User: The target is a glutaredoxin domain-containing protein.

Target sequence: MSNVIFGKVNCPFCDNAKTLLDQKGYEYEYIDVGANSGNLQEMVKKVSDAVGYVPRTVPQIFIDSEYVGGYTELVAKNLPSKVELDFNNDDLGDL

Starting minibinder: SRRFRSRFSEEYAFFRDLFRFFVDILGDRESREEIARIFLGFFEDDEEKREIAEDVVEDFLDS

Folding the sequences together gives this model.
């Protein structure tokens, strides 16, 4: 999966990241770093490979295998919505 | 002793905060000794960073 959120329970910014991607129609894997040490180790390796330092916060977000950062950076990226309408006419009128 | 007495360095502070983050995440599931082992494992190929990380861990476990 090329889209990943590393997060944990009781993490409002993690919840916000999930909601943002859900609303824009992105599929992603959510990896709970508190569920086991392997998930934390995966996050640390993936982020450190991308930026050369170990992360100290959650969420840590990757989109299309590219490191984005946390929730603030995800918002700033302004991802295009993948929710598309298939229509053959101009029935909305106000576009 | 290989312990650095530079606990005020920016690098020490970074590793201290990182180790505290590991403890916050894993502390309900793993012993402090196991968390230390996991943490130190990330620096096995960087002797300088590993020495700083070991100082951080030692200071934490002694407290």
């Amino acid at each position: 999966m090329s889209n990943v959120i590393f997060g944990k329970v009781n993490c409002p910014f993690c919840d916000n990241a999930k909601t943002l991607l859900d609303q824009k129609g992105y599929e992603y894997e959510y990896i709970d770093v508190g569920a086991n040490s392997g998930n934390l180790q995966e996050m640390v390796k993936k982020v450190s490979d991308a930026v050369g330092y170990v992360p100290r916060t959650v969420p840590q977000i990757f989109i299309d295998s590219e490191y984005v950062g946390g929730y603030t950076e995800l918002v700033a990226k302004n991802l295009p919505s993948k929710v598309e309408l298939d229509f053959n006419n101009d029935d909305l009128g106000d576009l | 002793s290989r312990r650095f007495r530079s606990r005020f360095s920016e690098e020490y502070a970074f590793f201290r905060d990182l180790f505290r983050f590991f403890v916050d995440i894993l502390g309900d599931r793993e012993s402090r000794e196991e968390i230390a082992r996991i943490f130190l494992g990330f620096f096995e190929d960087d002797e300088e960073k590993r020495e700083i990380a070991e100082d951080v861990v030692e200071d934490f476990l002694d407290s």

Expert: All structures and binding effects here are model predictions, so experiments might show something different.

User: Round 1 makes binder mutations F21->W and I38->N. F21 rests against target M43, R56 and T57, and I38 against Q41. Does the pair reduce predicted affinity?

Expert: Yes, it reduces it, so the starting design remains the incumbent. The variant cannot be placed reliably on the target, and neither mutation can be singled out.

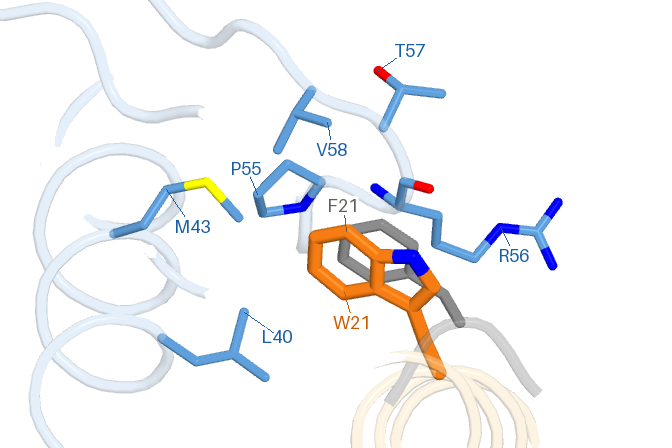
F21->W near target L40, M43 and R56, with the old side chain gray, the new one orange and target residues blue. Here and below, any dashes link polar atoms that lie close in one sampled model; a bond that most other predictions lack is treated as absent in the text.

User: Round 2 tries D17->F and F22->M in helix 1. D17 forms a salt bridge with target R56, and F22 touches target L40 and V44. Does this variant lose affinity?

Expert: Yes, much of the predicted affinity is lost. No dependable binding arrangement emerges. Removing either the charge pair or the aromatic packing could be responsible.

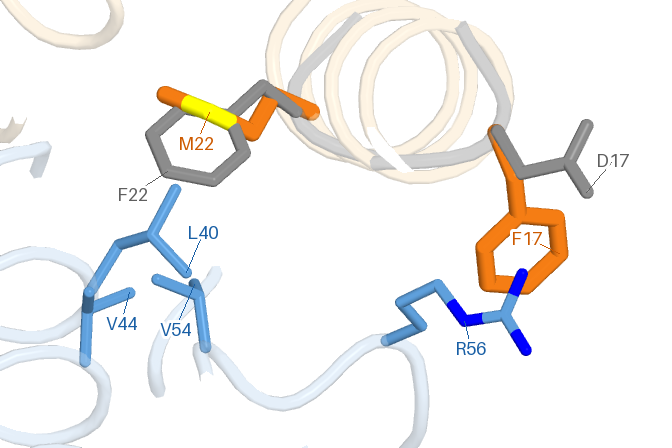
D17->F and F22->M, overlaid on the earlier pose, near target L40, V44 and R56.

User: Round 3 brings F14->R and L18->A in helix 1. Both original residues touch target R56, and L18 also meets V54. Is the effect enhancing, neutral or detrimental?

Expert: Strongly enhancing, as predicted affinity goes, and this becomes the incumbent. A18 retains target V54, while binder F21 gains target L40, F22 gains V54, and K49 hydrogen-bonds to the target's G52 backbone. The smaller alanine may let the helix settle closer, despite R14 sitting near the like-charged target R56, but the mutations are not tested separately.

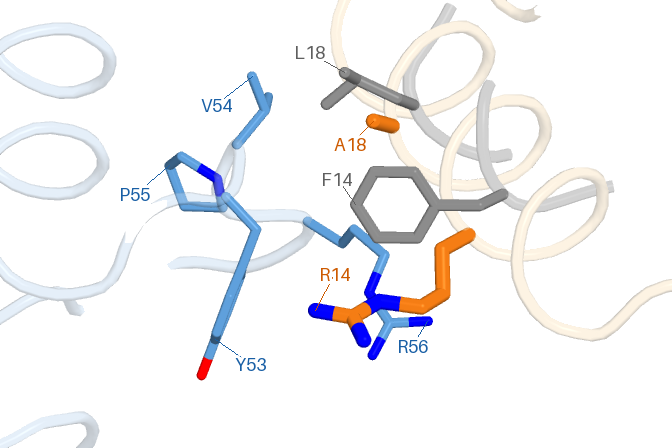
F14->R and L18->A beside target V54 and R56.

User: Round 4 pairs F21->Y with F42->S. F21 contacts target L40, M43, R56, T57 and V58, while F42, in helix 2, contacts Q41 and V44. Would you expect improved, impaired or maintained binding?

Expert: Severely impaired, by prediction. The binder shifts, Y21 keeps only target T57 and V58, and S42 hardly reaches the target. Binder F22 trades target V44 and V54 for M43 and R56. Burying a hydroxyl or removing a ring could each unsettle the hydrophobic packing.

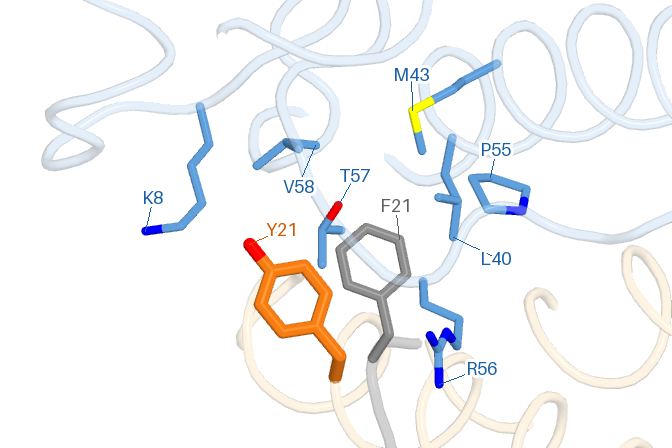
F21->Y among target L40, M43, T57 and V58.

User: Round 5 is R29->Q, in a binder loop. R29 hydrogen-bonds to the target's G34 backbone and touches A35. Does this reduce affinity?

Expert: No, it raises predicted affinity, and Q29 joins the incumbent. The hydrogen bond stays and the target A35 contact goes, which does not explain the gain. Shedding a long, charged side chain may help.

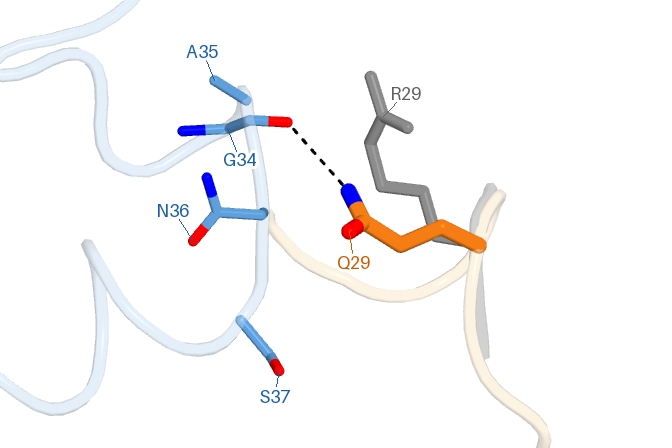
R29->Q beside target G34 and A35.

User: Round 6 combines F21->W with E30->A. F21 sits among target L40, M43 and R56 through V58, and loop residue E30 grazes target S37. Is affinity lost?

Expert: Yes, the modelled loss is large. W21 keeps the same partners, but binder I25 loses target L40, Q29 loses its hydrogen bond, and A30 makes no lasting contact. The larger ring may displace its neighbors, though E30->A could contribute.

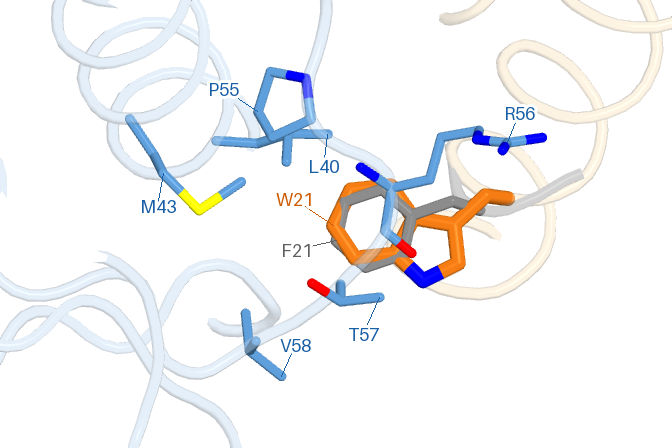
F21->W among target L40, M43, R56 and V58.

User: Round 7 tries F21->A and F42->Y. F21 occupies that same pocket, and F42 lies against target Q41 and V44. How would you classify the effect?

Expert: Highly detrimental to predicted binding. The variant's placement is too uncertain to read contacts from. Alanine probably leaves the pocket empty, but the tyrosine may also cost something.

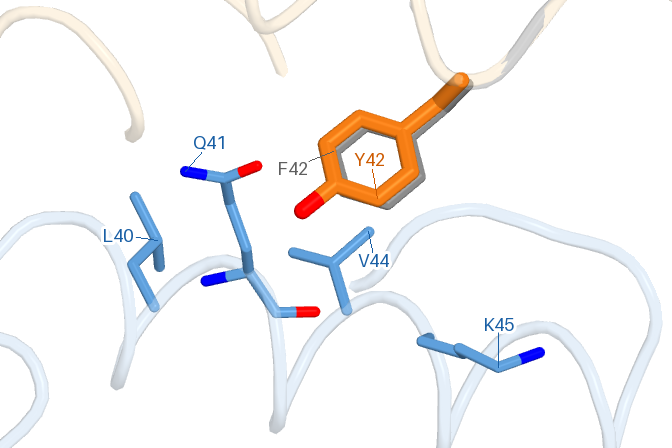
F42->Y, overlaid on the earlier pose, near target Q41, V44 and K45.

User: Round 8 makes Q29->S, replacing the glutamine bonded to the target's G34 backbone. Does it improve, impair or maintain binding?

Expert: It is expected to maintain it, and the incumbent keeps Q29. S29 has no persistent target contact, suggesting that the hydrogen bond contributes little.

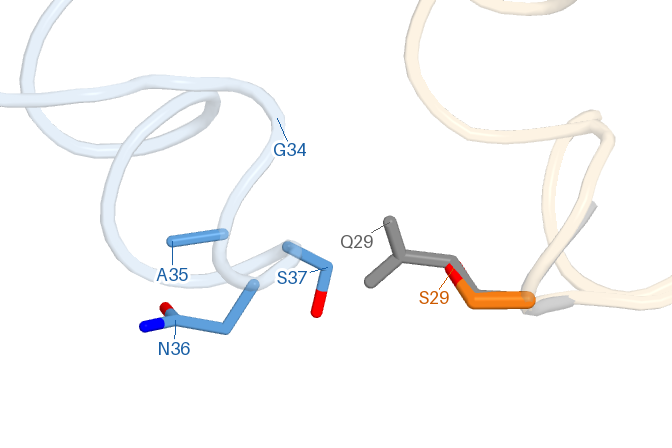
Q29->S beside target G34 through S37.

User: Round 9 tests R14->Y and Q29->N. R14 only brushes target R56, and Q29 bonds to target G34. Do they reduce affinity?

Expert: No, computed affinity stays about level, and the incumbent stands. Y14 meets target Y53 and R56 and hydrogen-bonds to the V54 backbone, while N29 scarcely reaches G34. The added contacts bring no evident net benefit.

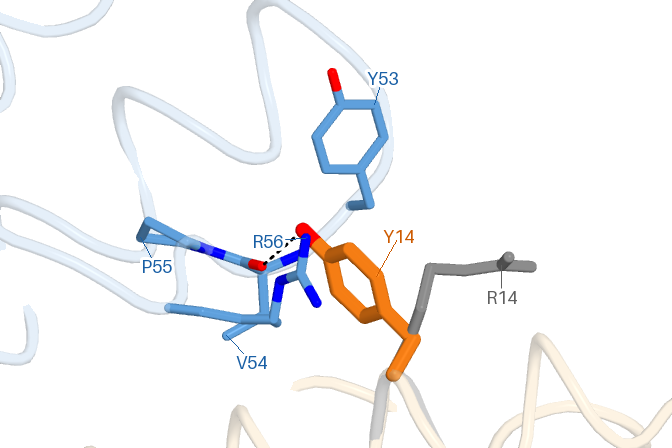
R14->Y near target Y53, V54 and R56.

User: Round 10 introduces D17->Q and F43->L. D17 lies against target R56 in a salt bridge, and F43, in helix 2, covers target V54. Does the variant lose affinity?

Expert: Yes, predicted affinity falls sharply. Q17 still touches and hydrogen-bonds to target R56, but without a charge pair, and L43 only skims V54. Either weaker charge attraction or poorer hydrophobic coverage could explain it.

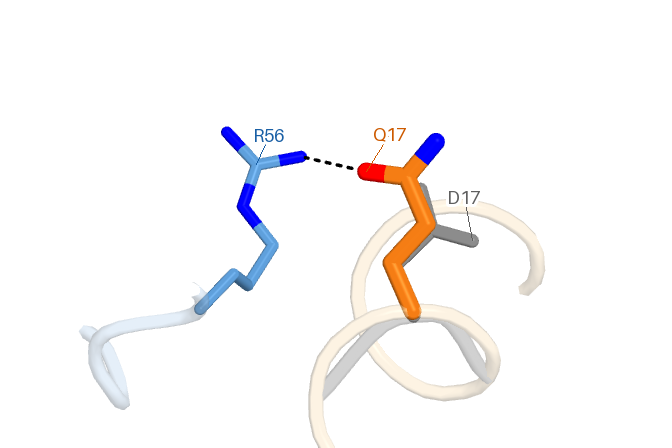
D17->Q facing target R56.

User: Round 11 is I25->L in helix 1, where I25 contacts target K8, V33 and L40. Enhancing, neutral or detrimental?

Expert: Detrimental in the prediction. L25 keeps those partners, but binder F21 loses target L40. Both side chains are hydrophobic and equally large, so the position of the branch probably matters for the fit.

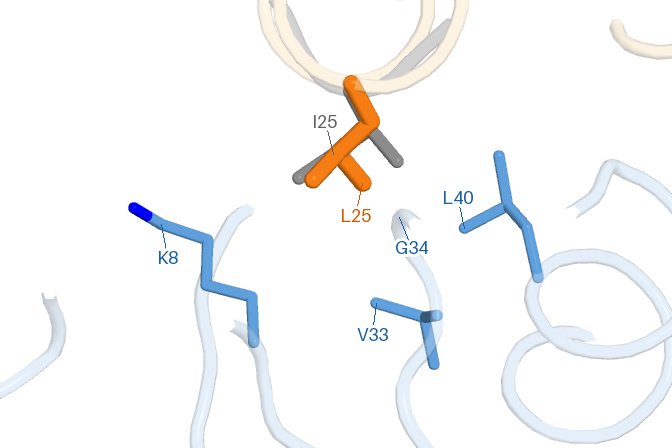
I25->L against target K8, V33 and L40.

User: Round 12 makes F42->Y alone, changing the ring on target Q41 and V44. What is your estimate for binding?

Expert: It is predicted to be greatly impaired. Y42 keeps target V44 but exchanges Q41 for V54. The added hydroxyl may fit poorly against the target helix and redirect the ring.

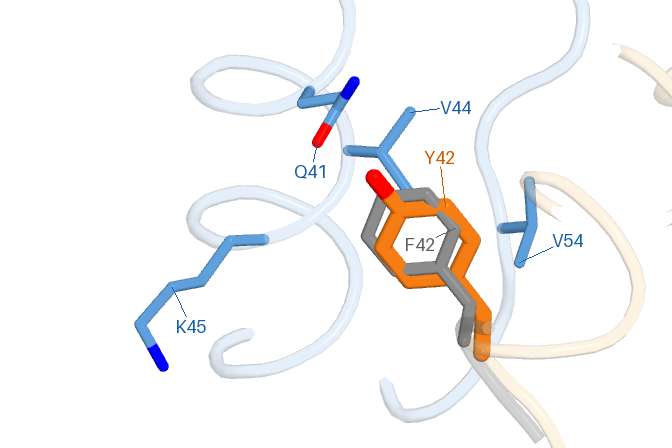
F42->Y near target Q41, V44 and V54.

User: Round 13 tries F42->Q at the same contact with target Q41 and V44. Does it reduce affinity?

Expert: Yes, modelled affinity drops steeply. Q42 touches only target V44. Serine, tyrosine and glutamine all lose target Q41, which suggests that this spot favors a large, entirely nonpolar side chain.

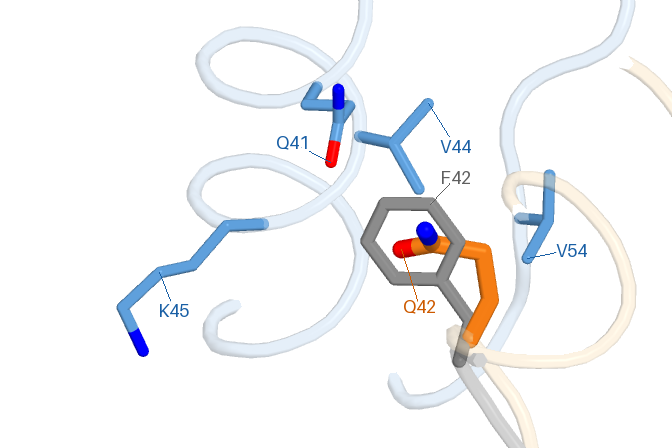
F42->Q near target Q41 and V44.

User: Round 14 makes L26->F in helix 1. L26 nestles against target S37 and L40. Does this variant lose affinity?

Expert: Yes, a large loss is predicted. F26 adds target G34 and N36, but binder F21 and I25 both lose target L40, and I25 also loses K8. The bulkier ring seems to prop its neighbors away from the surface.

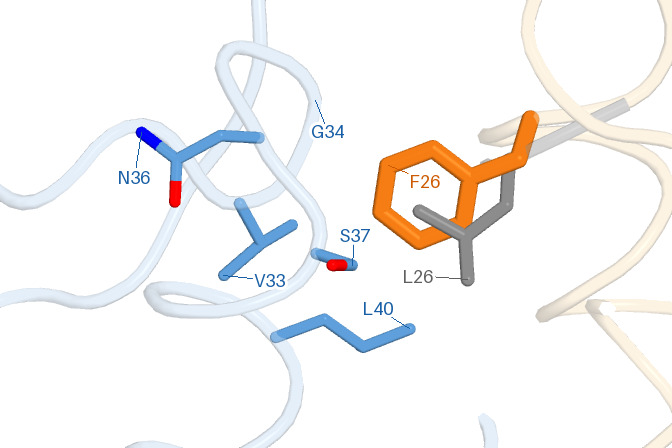
L26->F beside target G34, N36, S37 and L40.

User: Round 15 pairs Q29->L with K49->Y. Q29 bonds to target G34, and K49, in helix 3, now only grazes target G52. How do you classify this pair?

Expert: Neutral for predicted affinity, leaving the incumbent in place. L29 leans on target N36, binder E30 touches and hydrogen-bonds to target S37, and Y49 finds no stable partner. The new loop contacts may simply offset what is given up.

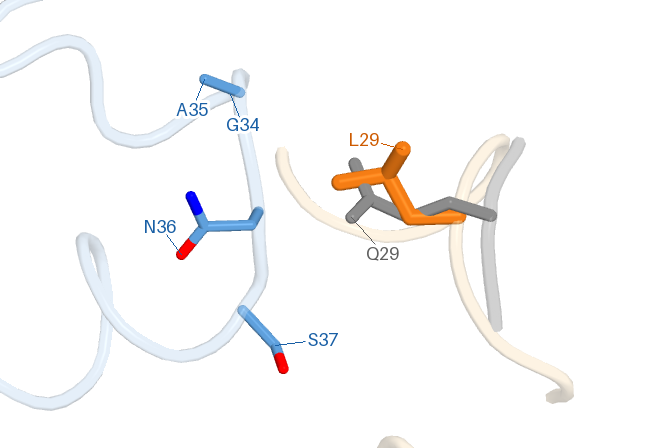
Q29->L beside target G34, N36 and S37.

User: Round 16 combines Q29->I with G41->S. Q29 has its bond to target G34, while binder G41, in helix 2, has no regular target contact. Is binding likely improved, impaired or maintained?

Expert: Improved, according to the prediction, and both mutations are kept. I29 rests on target N36, while S41 still lacks a consistent partner. Binder A18 gains target R56, F21 gains P55, and E30 settles against S37. Isoleucine may seat the loop better, or serine may act indirectly, so neither gets sole credit.

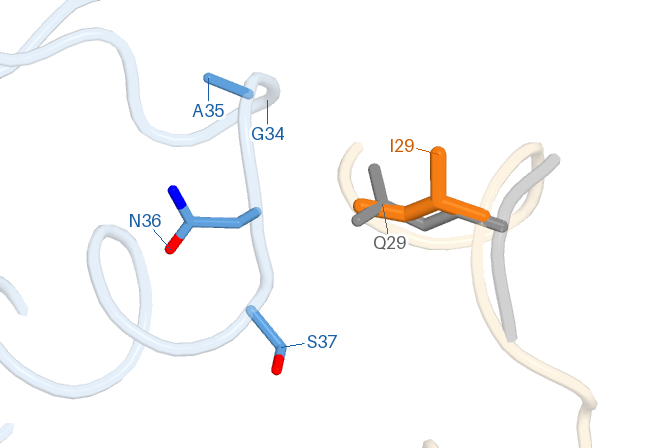
Q29->I beside target G34, N36 and S37.

User: Which design comes out best overall?

Expert: The round 16 incumbent, which carries F14->R, L18->A, R29->I and G41->S. It is predicted to bind far better than the start, with a confidently modelled interface.

Final sequence: SRRFRSRFSEEYARFRDAFRFFVDILGDIESREEIARIFLSFFEDDEEKREIAEDVVEDFLDS

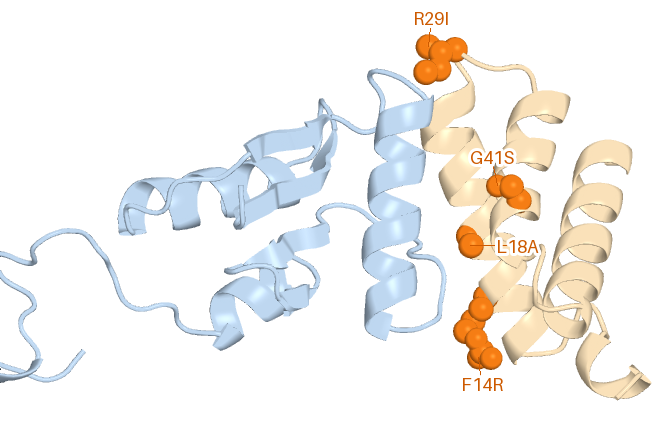
The final complex, with the target pale blue, the binder pale orange and side chains that differ from the start as orange spheres.

User: What does this target want from a binder?

Expert: The predictions favor a closely fitted hydrophobic face with a salt bridge beside it. On binder helix 1, phenylalanine at 21 fills the pocket formed by target L40, M43 and P55 through V58. Binder F22 covers target L40, V44 and V54, the beta-branched I25 meets K8, V33 and L40, and L26 meets S37 and L40. Acidic D17 pairs with target R56. From helix 2, I38 and F42 lie on the target helix around Q41, and F43 covers target V54.

Single mutations support keeping binder I25, L26 and F42, whereas the evidence for D17, F21, F22, I38, F43 and a small residue at 18 comes from paired changes. Binder positions 14, 29 and 49 appear more tolerant, although the predictions favor an uncharged residue over arginine at 29.

They disfavor polar groups at binder position 42, an aromatic ring at 26, leucine at 25 and, less certainly, resizing the ring at 21 or neutralizing 17. Extra contacts at one position seem to be a poor trade when they pull neighboring side chains off target L40.